The binder covers a mostly helical patch of a bacterial ABM domain-containing protein, where nonpolar side chains lie among polar and charged ones, and it reaches across to the target's C-terminal tail.

Target sequence: MLVVNRFRVPLEEGETFRAELETAHVALAACVGYVDGEIGRNVDEPGLWVLTTRWENVGSYRRALSSYDVKLRAVMVLSRAIEEPSAYEPAGPGTTLNIESTRSLG

Starting minibinder, 80 residues: SNGKALEAFMALFLSYSVDSPGYDVDDMHRAVMRFLDRLVDEGVEKEEFEEIVRIARADASWQNVPGSSEAFDRIERKYQ

Predicted structure:
Amino acid sequence: MLVVNRFRVPLEEGETFRAELETAHVALAACVGYVDGEIGRNVDEPGLWVLTTRWENVGSYRRALSSYDVKLRAVMVLSRAIEEPSAYEPAGPGTTLNIESTRSLG
Amino acid sequence: SNGKALEAFMALFLSYSVDSPGYDVDDMHRAVMRFLDRLVDEGVEKEEFEEIVRIARADASWQNVPGSSEAFDRIERKYQ
């Protein structure tokens, strides 16, 4: 499954944020079920950052977020993400769509 | 206050991890909401309150809880 977190960060804070996001990424990358990920910055809006990660399934992603190490090392920076749905099932060629109902966030 | 509420929140939040014996997500949700209510009653500094709410609200486990976003909104309104 694919997770996309976007962040709006003042330009003057960019280098500090980059380091914090990399630390969060390292913590996530150590979790069972992590596949890969990448940190990016928007080419038109340099205050807009993205962390993309892939997980074997939603369960592994949710367990990672509930783990002690991720809570300790990553949660404070991940909490700065833009408030929006972040978890996506793969939908490219050869995939099966498995989510059949809307899940309310409130 | 120099981040004492944030430190207490993080201690509470870390105590509910899947690595811990007896982990129960519903207990964690109740403990978090009670903690936030106490922060409102105590009048914790605005910046510290807002940071704690941001961390609490970002937890993915709330995605399976109907009305959780509205509950957070309600607590934030009470604070103001």

The structures here are modeled and the effects on binding are predicted from them, so nothing is measured. Each step changes the incumbent, the best design so far. Residues belong to the binder unless marked as the target's.

Q: Leu6, in helix 1, grazes target Met76, and Arg54, in helix 3, rests against target Ser79. How does L6V + R54W fare?

A: It scores below the starting design, which remains the incumbent. The variant has no reliable modeled placement on the target, and either change could be responsible.

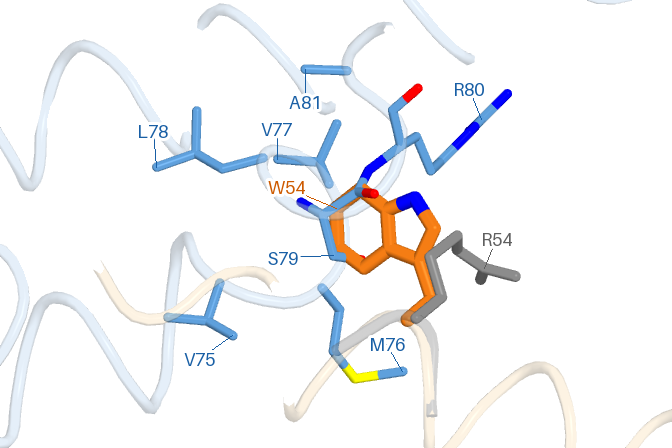
R54W near target Met76, Ser79 and Arg80, overlaid on the earlier pose, with the old side chain gray, the new one orange and target residues blue. Throughout, dashed lines are the polar contacts of just the one model drawn; the text goes by what most predictions agree on, which may be fewer bonds.

Q: Leu14, in helix 1, nestles against target Tyr68, Lys71 and Leu72. What does L14K do?

A: The change is predicted to destabilize the complex, and the binder's position becomes uncertain. Lysine probably suits this spot poorly because it brings a positive charge against nonpolar side chains and close to target Lys71.

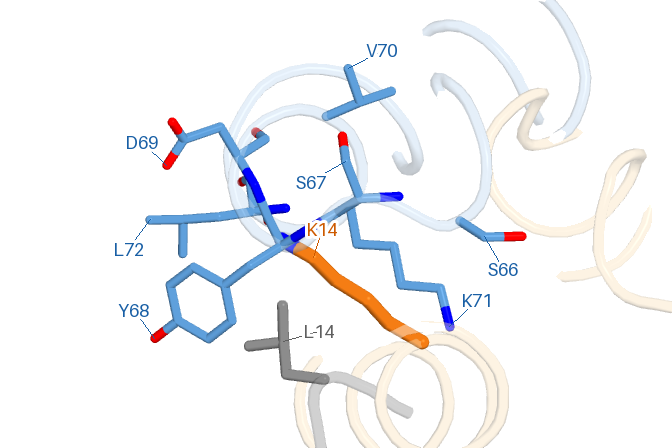
L14K beside target Tyr68, Lys71 and Leu72, overlaid on the earlier pose.

Q: R54Y puts an aromatic ring where Arg54 meets target Ser79. Where does it rank?

A: Far lower than the incumbent, with no dependable pose. This step isolates position 54 and suggests that arginine's charge or flexible reach suits this polar spot better than a rigid ring does.

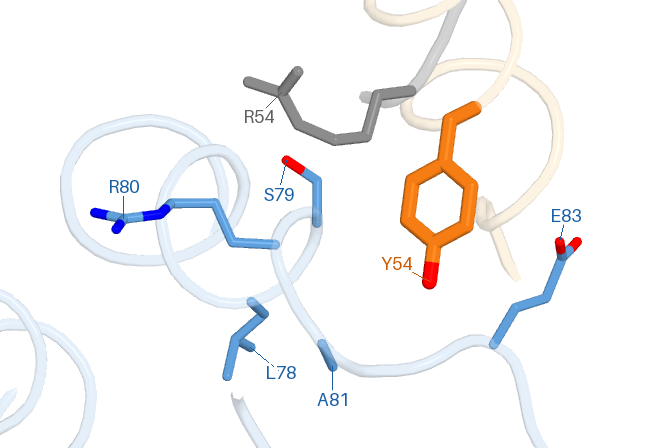
R54Y with target Ser79, Arg80 and Glu83.

Q: Val18, in the loop after helix 1, lies against target Ser66, and their backbones share a hydrogen bond. What follows from V18P?

A: The variant scores far below the incumbent and cannot be placed with confidence. Proline has no backbone NH and restricts the chain's shape, so it may disrupt the pairing with target Ser66.

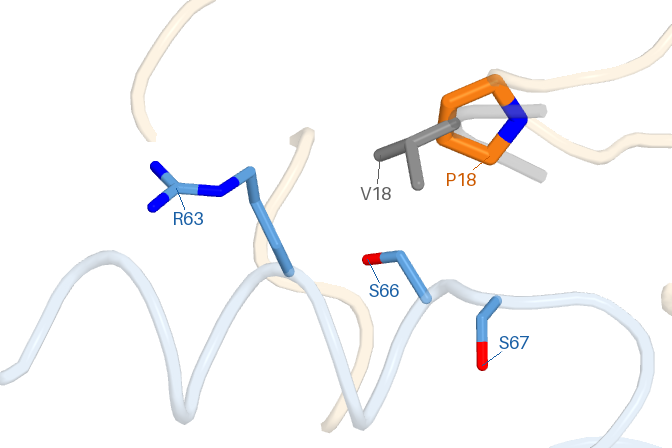
V18P with target Arg63, Ser66 and Ser67.

Q: V18P + N64G combines the same change beside target Ser66 with one at Asn64, a loop residue that brushes target Arg62 and Arg103. How does the pair compare with the incumbent?

A: It also ranks far lower, again without a clear pose. Any flexibility that glycine adds does not make up for the proline.

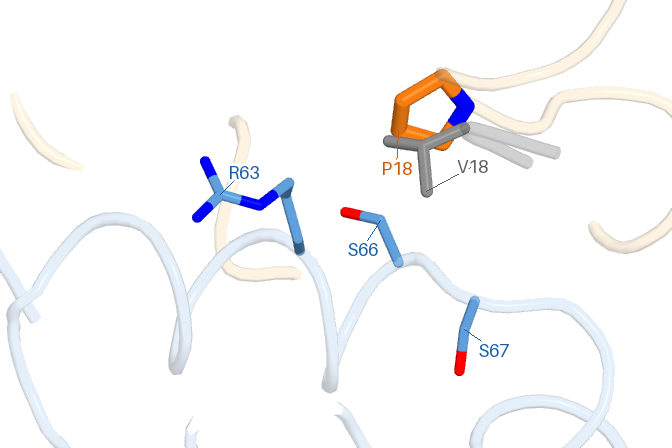
V18P, from the paired change, near target Arg63, Ser66 and Ser67.

Q: Ser17 leans on target Tyr68, and its loop neighbor Asp19 hydrogen-bonds to that tyrosine's backbone. What is expected of S17A + D19P?

A: The pair is predicted to destabilize the complex greatly, leaving the new contacts unknown. Two polar groups are removed and the loop is constrained, but these effects cannot be separated.

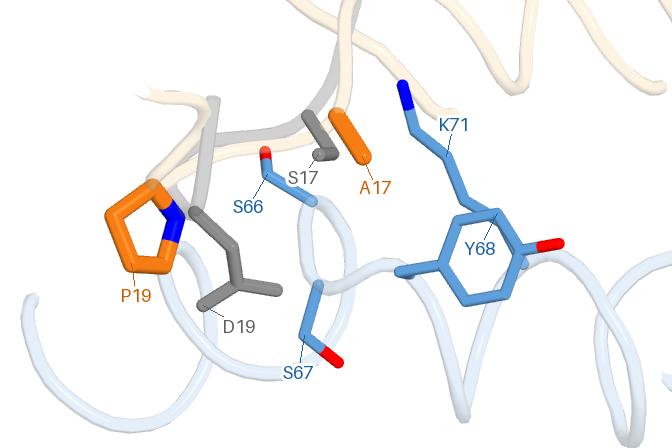
S17A + D19P with target Ser66, Ser67, Tyr68 and Lys71.

Q: Gly3 has no lasting contact with the target, while Ile55, in helix 3, sits against target Met76 and Ser79. How does G3R + I55V score?

A: Far below the incumbent, and no trustworthy pose emerges. The shorter valine may fill the space less well, though the new arginine could also be at fault.

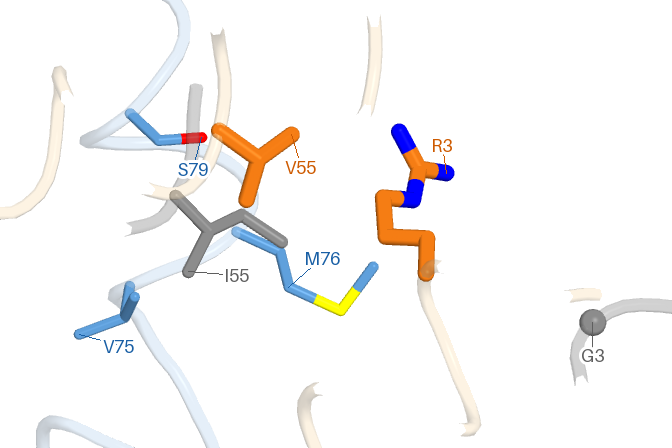
G3R + I55V overlaid on the earlier pose, with target Val75, Met76 and Ser79.

Q: L14P + G67I replaces the leucine that meets target Tyr68, Lys71 and Leu72, along with a loop glycine that skims target Gly106. What happens?

A: The design ranks far lower, with its placement unresolved. Proline may distort helix 1, and isoleucine may resist a turn that glycine allows; either could explain the loss.

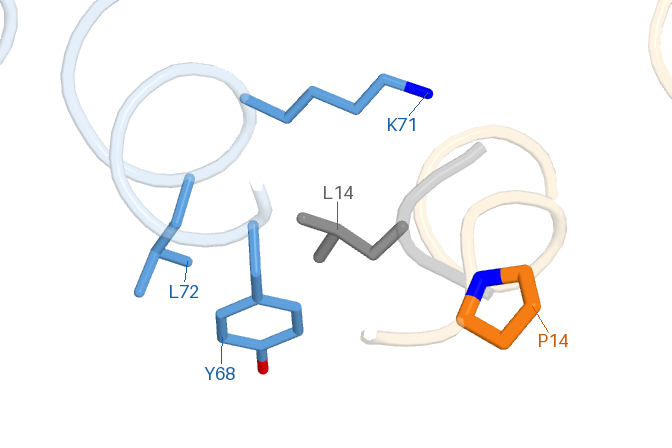
L14P overlaid on the earlier pose, beside target Tyr68, Lys71 and Leu72.

Q: In helix 3, Ile55 contacts target Met76 and Ser79, and Arg57 forms a salt bridge with target Glu83. What is the effect of I55T + R57A?

A: It is predicted to destabilize the complex severely, so the starting design stays the incumbent. There is no reliable pose to inspect, but threonine offers less nonpolar surface and alanine cannot form a salt bridge, and both may matter.

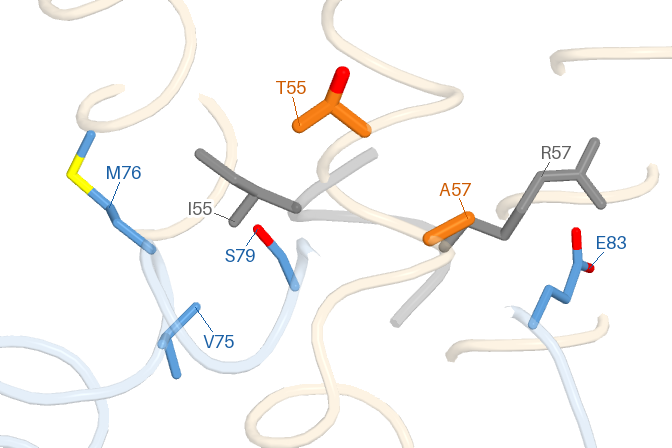
I55T + R57A overlaid on the earlier pose, with target Val75, Met76, Ser79 and Glu83.

Q: Asp26, in helix 2, makes no consistent contact with the target. How does D26Y fare?

A: It scores above the starting design and becomes the incumbent. Tyr26 makes no consistent target contact either. Elsewhere, Asp59 now rests against target Ser66 and Ser61 hydrogen-bonds to it, while Arg54 eases away from target Ser79. The effect seems indirect, perhaps through the way the binder's helices settle, and the contacts do not establish a cause.

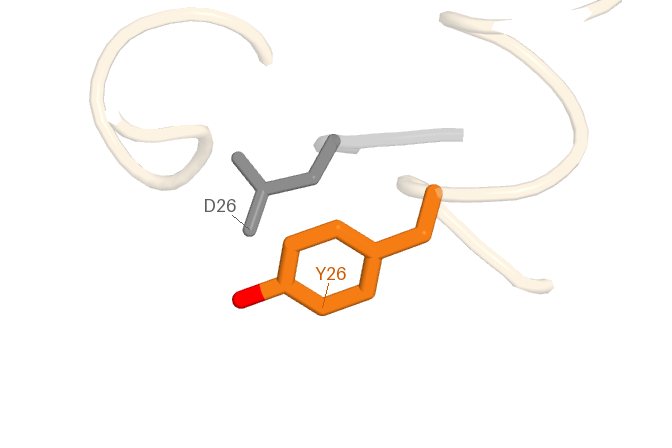
D26Y, with no target residue near enough to be drawn.

Q: With Tyr26 carried forward, Arg54 only grazes target Ser79. Where does R54L rank?

A: Lower than the incumbent. Leu54 makes only glancing contact with target Ser79 and Glu83. Like tryptophan and tyrosine, leucine removes a positive charge near target Glu83, which may be their shared drawback.

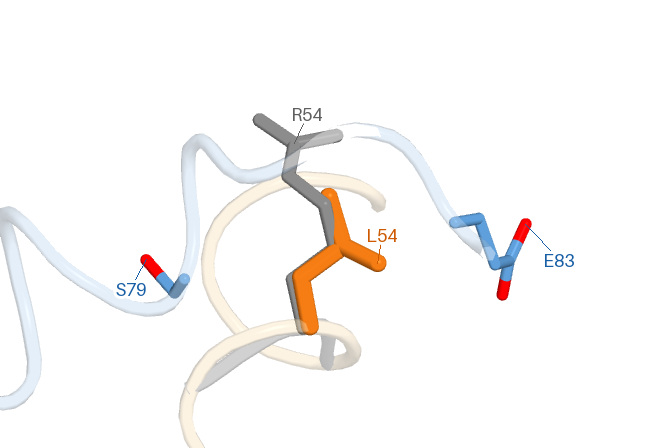
R54L with target Ser79 and Glu83.

Q: In this incumbent, Asp19 touches target Ser67 and hydrogen-bonds to the backbone of target Tyr68. Gln63, in helix 3, lies against target Arg62 and hydrogen-bonds to it. What does D19T + Q63L do?

A: The pair scores far below the incumbent. Thr19 scarcely reaches target Tyr68, and Leu63 stays against target Arg62 without the hydrogen bond. Losing a polar contact at either site could account for the drop.

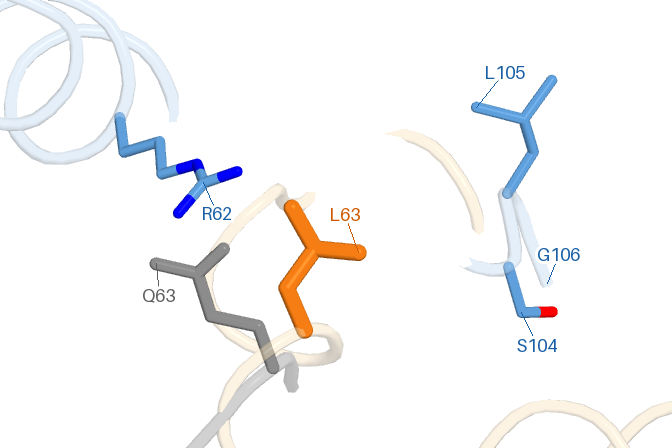
Q63L with target Arg62, Leu105 and Gly106.

Q: D19Y + M28D changes the aspartate next to target Ser67 and Tyr68, plus a helix 2 methionine that lightly touches target Lys71. What is the result?

A: The variant ranks far lower and has no convincing pose. Tyrosine may be too bulky to take over aspartate's hydrogen bond, or a charge at position 28 may disturb the binder's own packing.

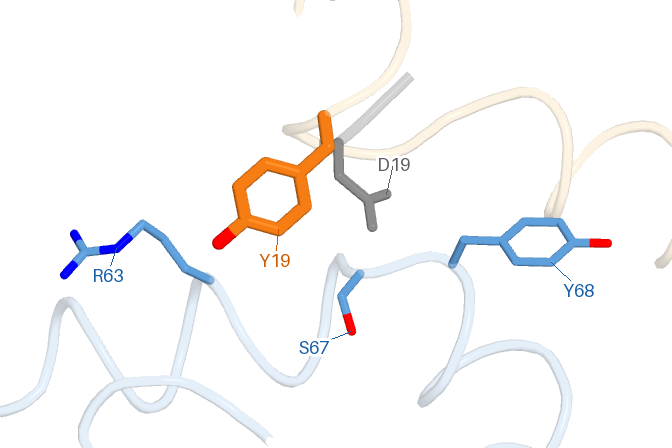
D19Y with target Arg63, Ser67 and Tyr68.

Q: Val18 contacts target Arg63 and Ser66 and pairs with the latter's backbone, while Gln63 hydrogen-bonds to target Arg62. How does V18E + Q63M compare?

A: It is predicted to stabilize the complex greatly, and both changes join Tyr26 in the new incumbent. Glu18 keeps valine's contacts, and Met63 lies across target Arg62, Leu65 and Ser66. The binder shifts, so that Tyr23 touches and hydrogen-bonds to target Ser66 in place of Asp59, Arg54 hydrogen-bonds to target Ser79, and Ile55 leaves target Val75. Glutamate may complement the charge of target Arg63, although no salt bridge appears, and flexible methionine may mold to the target helix. This step alone cannot divide the credit.

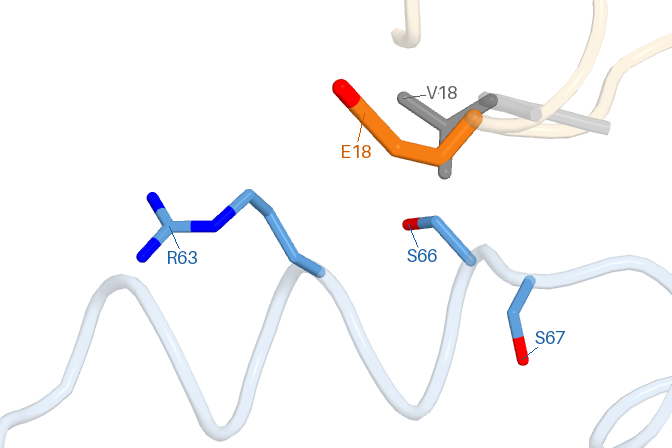
V18E with target Arg63, Ser66 and Ser67.

Q: M63Q restores glutamine where Met63 spans target Arg62, Leu65 and Ser66, leaving Glu18 in place. How does it score?

A: Far below the incumbent. Gln63 regains its hydrogen bond to target Arg62 but lacks methionine's other contacts. The pose shifts: Tyr23 and Arg54 lose their hydrogen bonds to target Ser66 and Ser79, and renewed contacts from Asp19, Ile55 and Asp59 do not compensate. Methionine therefore matters in this setting, probably through its long nonpolar reach. The branched leucine tried earlier meets only target Arg62.

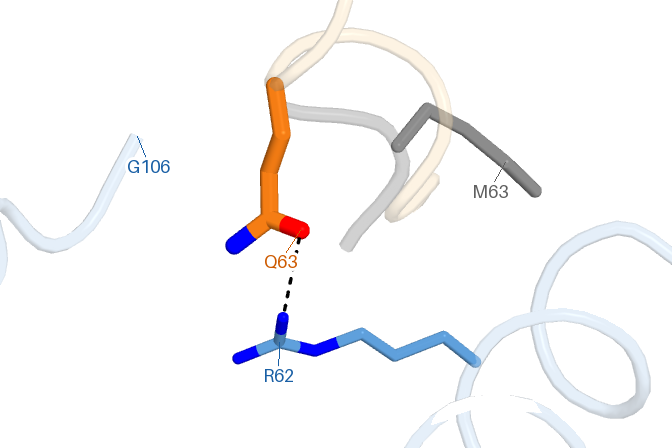
M63Q with target Arg62 and Gly106, the old binder overlaid on the new pose.

Q: Phe13, in helix 1, presses against target Lys71 and Val75, and its backbone hydrogen-bonds to that lysine. Ser17 rests on target Tyr68. What comes of F13Q + S17V?

A: The design ranks far lower, and its contacts cannot be read reliably. Loss of the aromatic ring over target Val75 is a plausible cause, but a branched valine in the loop could also contribute.

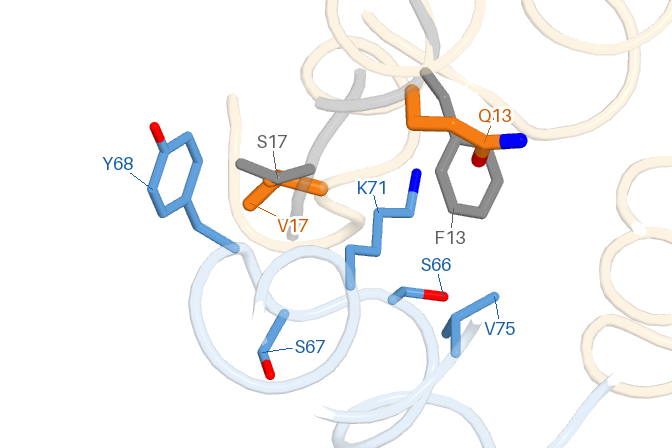
F13Q + S17V overlaid on the earlier pose, with target Tyr68, Lys71 and Val75.

Q: Leu14 still meets target Tyr68, Lys71 and Leu72, and Ser68, in helix 4, shares a backbone hydrogen bond with target Leu105. What is expected of L14W + S68Y?

A: The pair is predicted to destabilize the complex greatly. Trp14 keeps the same partners. Tyr68 touches target Leu105 without the backbone bond and hydrogen-bonds to target Glu83, which also gains a salt bridge from Arg57. These added contacts do not explain the result; the lost backbone pairing or crowding by tryptophan may outweigh them.

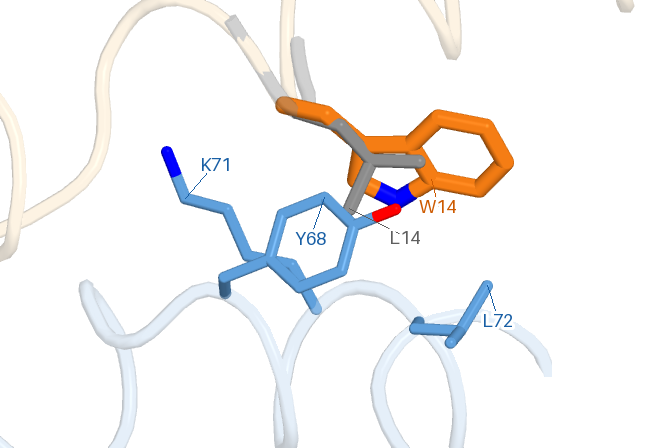
L14W with target Tyr68, Lys71 and Leu72.

Q: Glu18 lies against target Arg63 and Ser66 and pairs with the serine's backbone. With Met63 retained, where does E18V rank?

A: Far lower, so Glu18 stays. Val18 has the same partners, yet the binder shifts. Asp59 returns to target Ser66 and forms a salt bridge with target Lys71, while Tyr23 and Arg54 lose their hydrogen bonds to the target. Since either reversal loses those bonds, Glu18 and Met63 appear to support the incumbent's pose together, with glutamate perhaps acting through its charge.

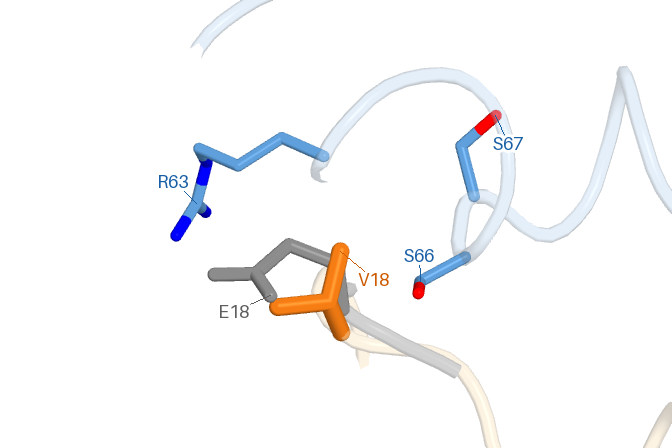
E18V with target Arg63, Ser66 and Ser67.

The best design overall carries V18E + D26Y + Q63M. It ranks far higher than the start, and its interface is predicted with confidence.

Final sequence: SNGKALEAFMALFLSYSEDSPGYDVYDMHRAVMRFLDRLVDEGVEKEEFEEIVRIARADASWMNVPGSSEAFDRIERKYQ

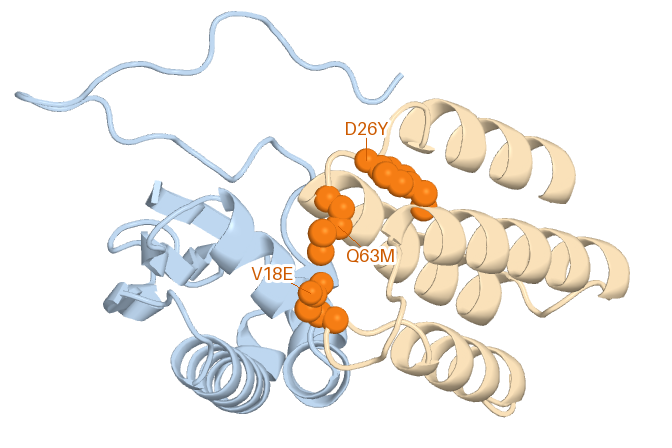
The whole final complex, with the target pale blue, the binder pale orange and the side chains changed by V18E + D26Y + Q63M as orange spheres.

The predictions favor a binder that covers target Tyr68, Lys71, Leu72 and Val75 with nonpolar side chains, here an aromatic Phe13 and a medium-sized Leu14. The following loop supplies hydrogen bonds, from the Tyr16 backbone to target Lys71, from the Glu18 backbone and Tyr23 to target Ser66, and from Asp19 to the backbone of target Tyr68. The clearest preferences are glutamate at 18 near target Arg63, a long, flexible methionine at 63 across target Arg62, Leu65 and Ser66, and arginine at 54 beside target Ser79. Tyrosine at 26 helps from outside the interface.

Trp62, untested here, lays a large ring against target Leu65, Val75, Leu78 and Ser79, and the backbone of Gly67 through Ser69 pairs with target Leu105. Keeping Phe13, Ser17, Asp19, Ile55 and Ser68 looks prudent, though that evidence comes only from paired changes. The predictions disfavor proline in the loop at 18, lysine at 14, and aromatic or aliphatic replacements for Arg54. They also caution against trading methionine's broad contact at 63 for a side-chain hydrogen bond.